# Side-chain replacements in a minibinder against a Hexamita inflata EF hand protein

The target is an EF hand domain-containing protein from Hexamita inflata, possibly a single domain of it.

Target sequence: MGCSSNAHVHSKVIKTDERGIHHYPVDELIKEFNLADKDKSGSLNVDEIIALMLKLGVKLDTTQRSEVEKLMMIADDQKTKKLEFHEFKQFMYAILNSSPQATVTFLFFVGDKDESGTIEQVELFKILKKAGSKATEEQVKEYMKHQMKADSKCVDLKTFKELLIHLKVK

Its site combines helices and loops, with hydrophobic side chains lying among polar and charged ones. The 78-residue binder meets it through helices 3 and 4 and the loop between them.

Starting binder: SYEEIRELMEKLFDALIEYYGEDDPDVNKKVEEYEGASDSELSHLFAAILVRYNFTDSEIVSDLMKKTFIAFEELENQ

Predicted structure:
């Protein structure tokens, strides 16, 4: 009776749904977060995050630390250069479904807080603002309704990428 | 390749400077960040530019953003 035939110890924790989206079980993330939080501060710094990424099977070379720091800052709502558990959970979800060199894909998955493969319009606007967008919430709504023919409730990754490329106001 | 990406990003900056003006502090800050950026940092910089300037009403800027985005997607899939 077998789990996946993959020989990777780290991949035994990861579960992939029907859409191909990868998930960490929350219980395992809680366990690993608490083990890494040795000073019991309730948050993890960059070095602790990198160590956890490696333990969980994310491949990094030595030149990618600066990329991880930048991605952490996107998930770091409090701007502390550390991640509390809920920020860590979103960060790991986003990394698992993207890569350090795929920042647009990473932005999408940080906004996908329920891990459904889509983001709601409110979360879309929050992610755009965190990433530095000058667009108003009204401009985003109007663009989605009239230019992309997208349902105003939910955005998948393809629609998110189209939004970023074609978000024009006439 | 990163060489292609850098060429596209430089053209994109030229188009942004033409649209917003040589003295625009936000565009100039992004140029400065680009000049100091390693290849591994370009994805983050481009995403920031894309998100901040994708409303720019310029077909030249829009076309360059599309081309640059495609170049990153090709690199990402290697």
């Amino acid at each position: 009776m077998g789990c996946s035939s993959n020989a990777h110890v780290h991949s035994k924790v990861i579960k992939t749904d029907e859409r191909g989206i990868h998930h960490y079980p929350v219980d395992e993330l809680i366990k690993e977060f608490n083990l890494a939080d040795k000073d019991k501060s309730g948050s993890l710094n960059v070095d602790e995050i990198i160590a956890l990424m490696l333990k969980l099977g994310v491949k990094l070379d030595t030149t990618q630390r600066s990329e991880v720091e930048k991605l952490m800052m996107i998930a770091d709502d409090q701007k502390t250069k550390k991640l509390e558990f809920h920020e860590f959970k979103q960060f790991m979800y986003a990394i698992l479904n993207s890569s350090p060199q795929a920042t647009v894909t990473f932005l999408f998955f940080v906004g996908d807080k329920d891990e459904s493969g889509t983001i709601e319009q409110v979360e879309l606007f929050k992610i755009l603002k965190k990433a530095g967008s000058k667009a108003t919430e009204e401009q985003v709504k109007e663009y989605m309704k009239h230019q992309m023919k997208a349902d105003s409730k939910c955005v998948d990754l393809k629609t998110f990428k189209e939004l970023l490329i074609h978000l024009k106001v006439k | 390749s990163y060489e292609e990406i850098r060429e596209l990003m430089e053209k994109l900056f030229d188009a942004l400077i033409e649209y917003y003006g040589e003295d625009d502090p936000d565009v100039n800050k992004k140029v400065e960040e680009y000049e100091g950026a390693s290849d591994s940092e370009l994805s983050h910089l481009f995403a920031a530019i894309l998100v901040r300037y994708n409303f720019t009403d310029s077909e030249i800027v829009s076309d360059l953003m599309k081309k640059t985005f495609i170049a990153f997607e090709e690199l990402e899939n290697q």

Every structure and binding outcome here is computed, not measured. Each mutant is built on, and compared with, the template, meaning the best design so far. Replaced residues belong to the binder, and the residues they contact belong to the target.

## 1. Positions 13 and 26

The replacements are F to L at position 13 and D to F at position 26. F13 has no stable target contact, and D26 grazes K134. Predicted binding strength is higher than for the template, which this mutant succeeds. Neither new residue holds the target, so direct contacts do not explain the gain.

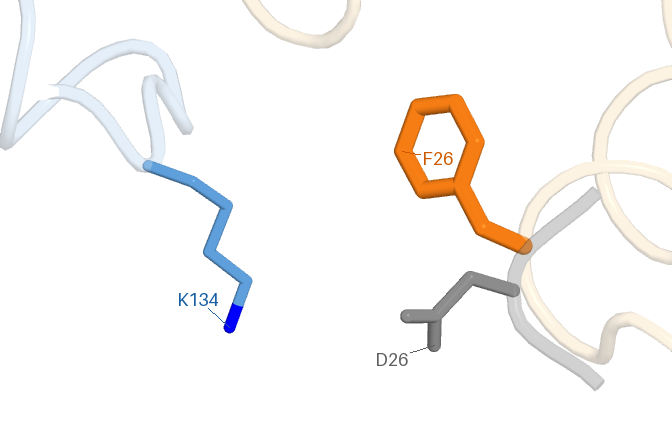
D to F at position 26 near target K134, with the old side chain gray, the new one orange and target residues blue. The close-ups each come from a single predicted structure, whose polar contacts are dashed; some don't hold up in repeat predictions, and the text doesn't count them.

## 2. Positions 51 and 57

V to L at position 51 accompanies D to F at position 57. V51 rests against L128, A131 and S133, while D57 forms a salt bridge with K170. The mutant is predicted to underperform the template badly. No reliable complex emerges; leucine may crowd the valine's niche, and phenylalanine cannot keep the charge pair.

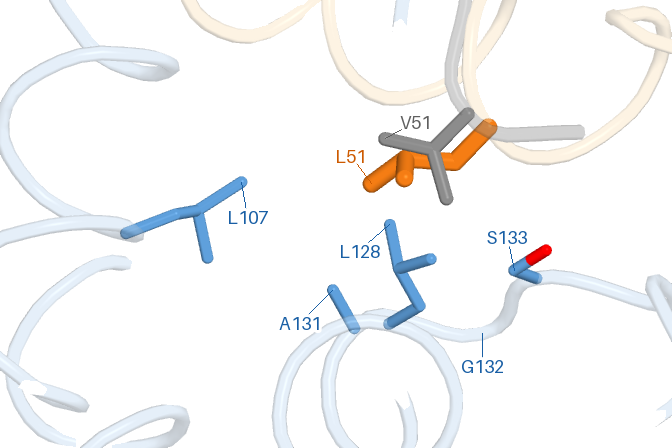
V to L at position 51, with target L128, A131 and S133.

## 3. Positions 54 and 69

This mutant carries N to W at position 54 and F to M at position 69. N54 touches L167, and F69 lies on V104, K161 and I165. The modelled bond with the target is much weaker than the template's. The binder's placement is uncertain, perhaps because tryptophan is too large or flexible methionine replaces the ring poorly.

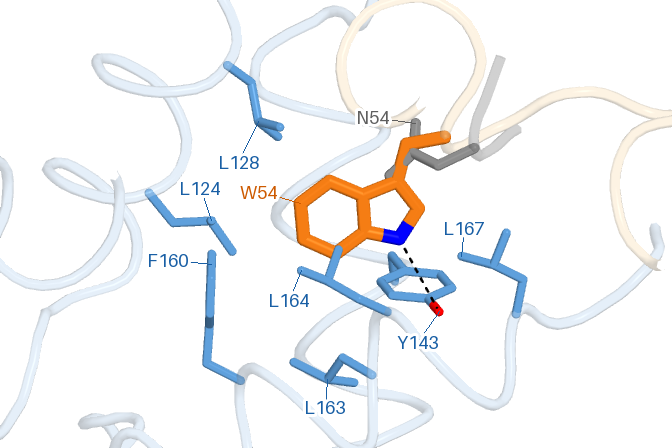
N to W at position 54, with target L128, Y143 and L167.

## 4. Positions 47 and 75

A to Q at position 47 comes with L to F at position 75. A47 sits against T103, and L75 brushes Q101. Relative to the template, the computed outcome is a large loss. No dependable arrangement is found; the close approach to T103 may leave no room for glutamine.

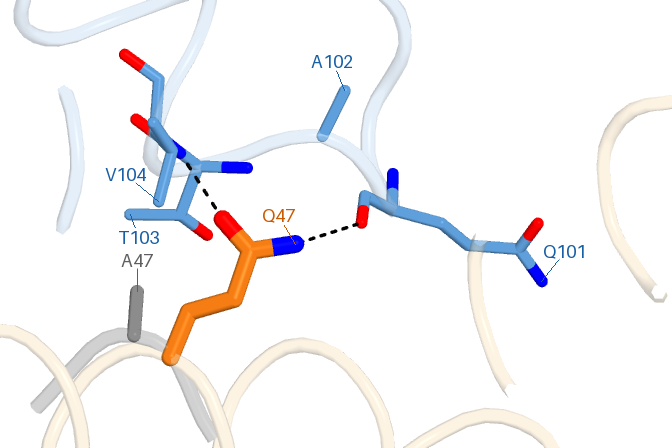
A to Q at position 47, with target Q101 through V104.

## 5. Positions 66 and 73

The replacements are K to L at position 66 and E to Y at position 73. K66 leans on I165, and E73 forms a salt bridge with K161. Predicted binding strength falls far below the template's. The binding mode is unresolved, and removal of the salt bridge is one possible cause.

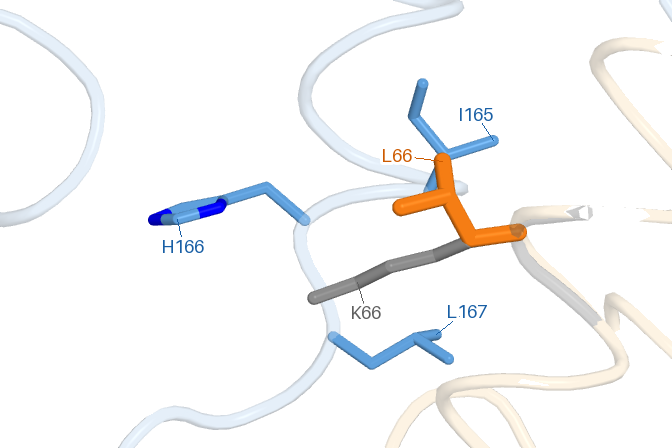
K to L at position 66, laid onto the earlier design's pose, with target I165, H166 and L167.

## 6. Positions 44 and 55

H to L at position 44 accompanies F to L at position 55. H44 touches K70 and hydrogen-bonds to T103 through its backbone; F55 contacts A135, Q139, Y143 and K168. The mutant is predicted to outbind the template and takes its place. L44 keeps both interactions, L55 meets A135, L167 and K168, and binder L75 settles against Q101. Leucine may better suit the aliphatic stem of K70 or the surface around L167.

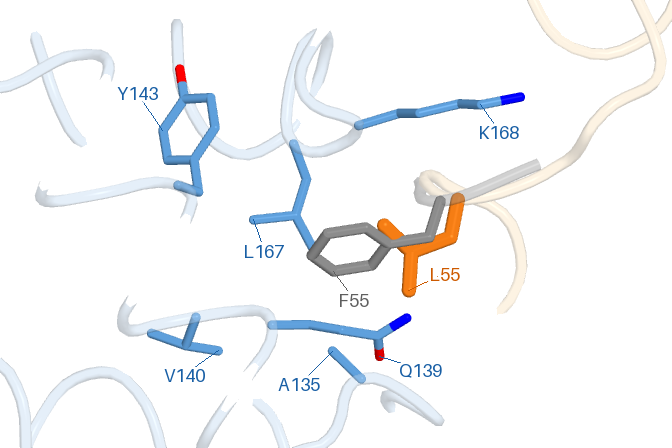
F to L at position 55, with target A135, Y143, L167 and K168.

## 7. Positions 54 and 65

This mutant carries N to F at position 54 and M to L at position 65. N54 hydrogen-bonds to the L164 backbone and touches L167; M65 has no lasting target contact. The modelled bond is far weaker than the template's. F54 reaches L128, Y143, L164 and L167, while L65 stays unengaged. The binder shifts, however, and its S43 and L44 each lose a hydrogen bond to T103, which may outweigh the new packing.

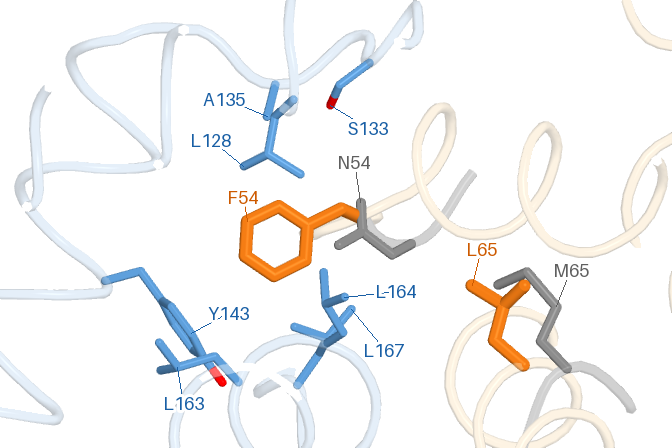
N to F at position 54 and M to L at position 65, with target L128, Y143, L164 and L167.

## 8. Positions 40, 44 and 50

The replacements are S to T at position 40, L to F at position 44 and L to F at position 50. S40 skims T62, Q64, E67 and P100, L44 contacts K70 and T103, and L50 rests on L164. Against the template, the computed result is a heavy loss. The complex is poorly defined, possibly because three larger side chains overfill one face of helix 3.

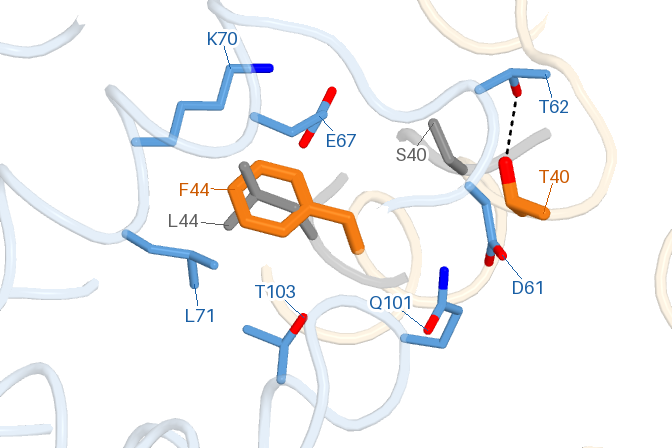
L to F at position 44 and S to T at position 40, with target E67, K70 and T103.

## 9. Positions 29 and 54

K to E at position 29 comes with N to F at position 54. K29 makes no regular target contact, while N54 engages L164 and L167. Predicted binding strength is much lower than for the template. E29 pairs with K70, and F54 contacts L128, A135, L163, L164 and L167. The binder moves, bringing like charges together and breaking the hydrogen bonds from its S43 to Q101 and T103, a likely source of the loss.

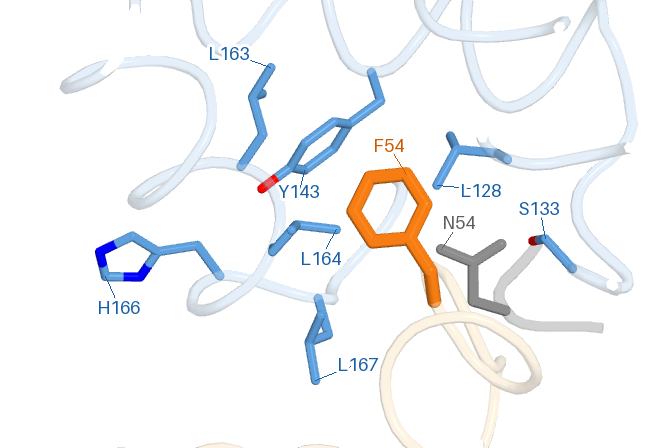
N to F at position 54, with target L128, L163, L164 and L167.

## 10. Positions 40 and 52

S to T at position 40 accompanies R to L at position 52. S40 lightly touches the region around E67, and R52 lies against K134 despite their like charges. The mutant is expected to underperform the template severely. No trustworthy placement results, so any benefit of removing the repulsion is hidden, and either replacement could be responsible.

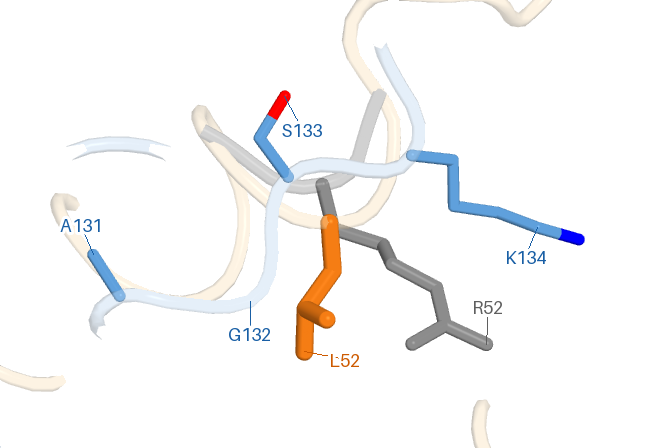
R to L at position 52, laid onto the earlier design's pose, with target A131 through K134.

## 11. Positions 26 and 29

The replacements are F to D at position 26, restoring the original residue, and K to E at position 29. Neither old residue holds the target. The modelled bond is stronger than the template's, and both replacements are retained. D26 grazes K134, while E29 makes no stable contact. Binder S43 gains a hydrogen bond to the A102 backbone, R52 one to the G132 backbone, and D57 a salt bridge with K170. Added negative charge may suit these lysine-bearing surroundings.

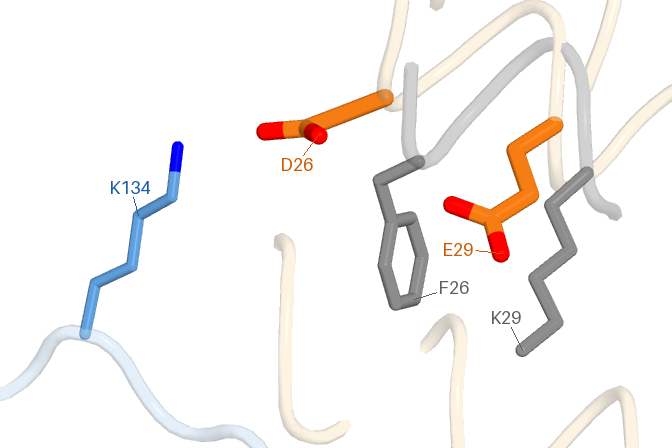
F to D at position 26 and K to E at position 29, with target K134.

## 12. Positions 43 and 72

This mutant carries S to I at position 43 and F to L at position 72. S43 hydrogen-bonds to T103 and the backbone of Q101 through T103; F72 brushes Q101. The predicted outcome is a large loss against the template. No clear binding mode remains, plausibly because isoleucine adds bulk and lacks serine's hydroxyl.

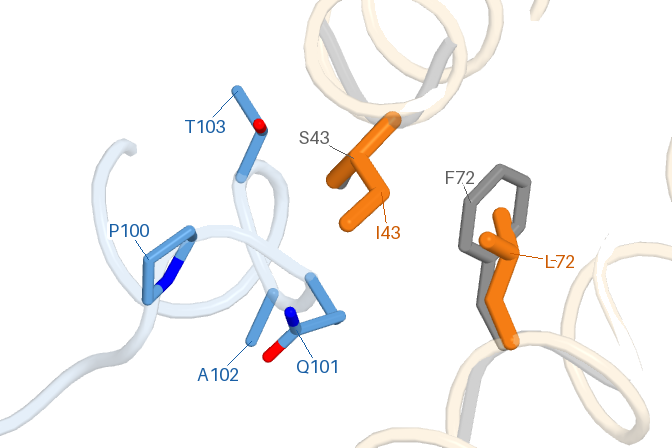
S to I at position 43 and F to L at position 72, laid onto the earlier design's pose, with target P100 through T103.

## 13. Positions 54, 57 and 66

The replacements are N to G at position 54, D to E at position 57 and K to E at position 66. N54 engages L164 and L167, D57 pairs with K170, and K66 touches I165 and H166. Computed binding strength is far below the template's. The arrangement is uncertain; glycine may loosen the loop, although the charge reversal could also matter.

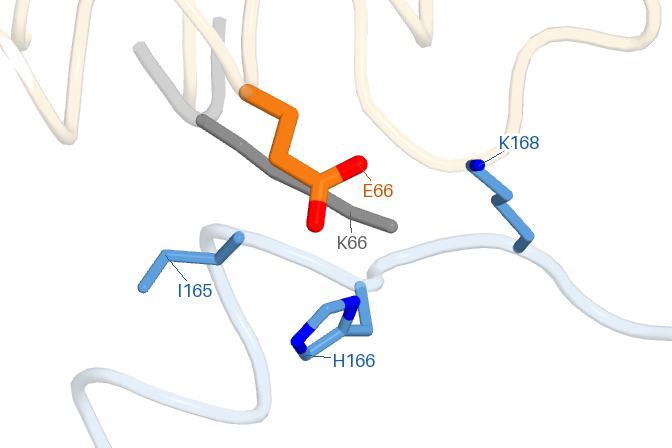
K to E at position 66, with target I165, H166 and K168.

## 14. Positions 54 and 66

N to S at position 54 accompanies K to Y at position 66. N54 contacts L164 and L167, and K66 contacts I165 and H166. The mutant is predicted to fall well short of the template. S54 keeps only L167, Y66 keeps only I165, and binder D57 loses its salt bridge. The thinner interface probably contributes.

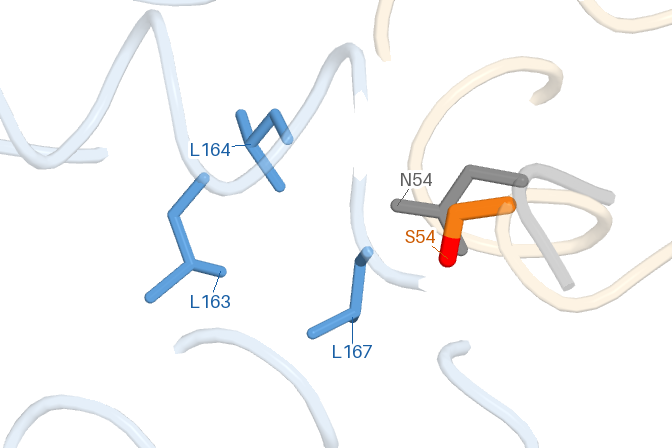
N to S at position 54, with target L163, L164 and L167.

## 15. Positions 47, 51 and 58

This mutant carries A to L at position 47, V to W at position 51 and S to W at position 58. A47 touches T103, V51 nestles among L128, A131, S133 and L164, and S58 skims K168. The modelled bond is much weaker than the template's. No credible complex forms, consistent with limited room at positions 47 and 51.

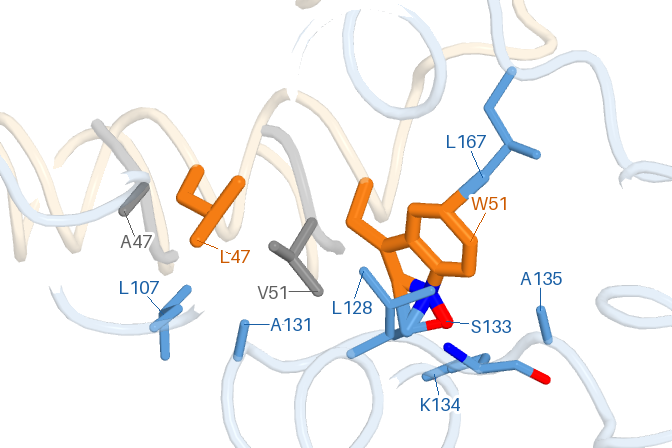
V to W at position 51 and A to L at position 47, with target L107, L128, A131 and S133.

## 16. Positions 11, 19 and 54

The replacements are K to E at position 11, Y to E at position 19 and N to F at position 54. Of the old residues, only N54 holds the target, at L164 and L167. The predicted outcome is a gain over the template, and all three are kept. The glutamates make no stable target contact. F54 lies against L128, Y143 and L164 and forms a backbone hydrogen bond to H166, while binder L50 gains I165.

Unlike in mutants 7 and 9, the hydrogen bonds to T103 survive. The ring therefore seems to suit this hydrophobic patch when helix 3 stays seated, perhaps helped by the more acidic background.

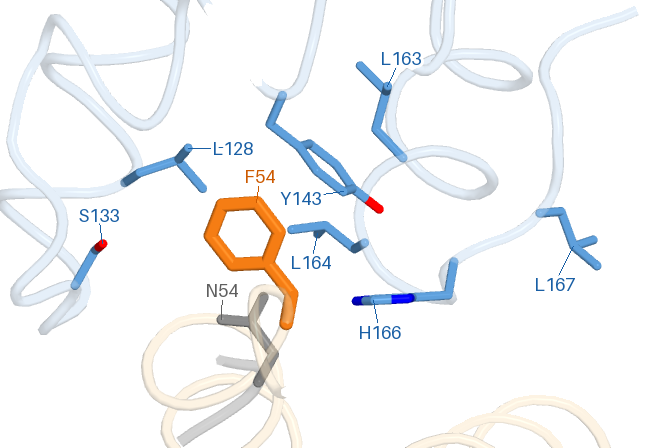
N to F at position 54, with target L128, Y143, L164 and H166.

## What the predictions favor

Mutant 16 is the best design overall, with a confidently modelled interface and far better predicted binding than the start. It carries E11, L13, E19, E29, L44, F54 and L55.

Final binder: SYEEIRELMEELLDALIEEYGEDDPDVNEKVEEYEGASDSELSLLFAAILVRYFLTDSEIVSDLMKKTFIAFEELENQ

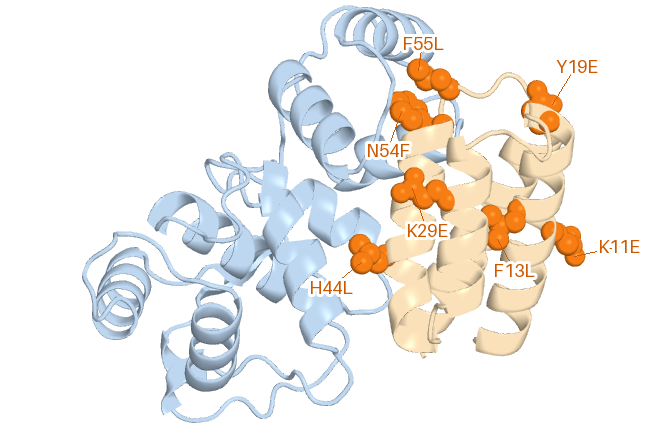
The whole final complex, with the target pale blue, the binder pale orange and side chains that differ from the start as orange spheres.

Because replacements always come in groups, individual preferences are inferences. On helix 3, the predictions favor a small hydrogen-bonding serine at position 43 against target Q101 through T103, with compact S40, A47 and V51 and aliphatic L44 and L50. In the loop, they favor an aromatic F54 against target L128, Y143 and L164, with L55 beside it. Helix 4 retains hydrophobic F69 against target V104 and I165, and acidic E73 opposite target K161. Extra acidic residues outside the interface accompany two predicted gains.

The predictions discourage enlarging binder positions 40, 43, 47 or 51, replacing K66, and placing G, S or W at position 54. They also disfavor gaining hydrophobic contact at the expense of the hydrogen bonds to target T103.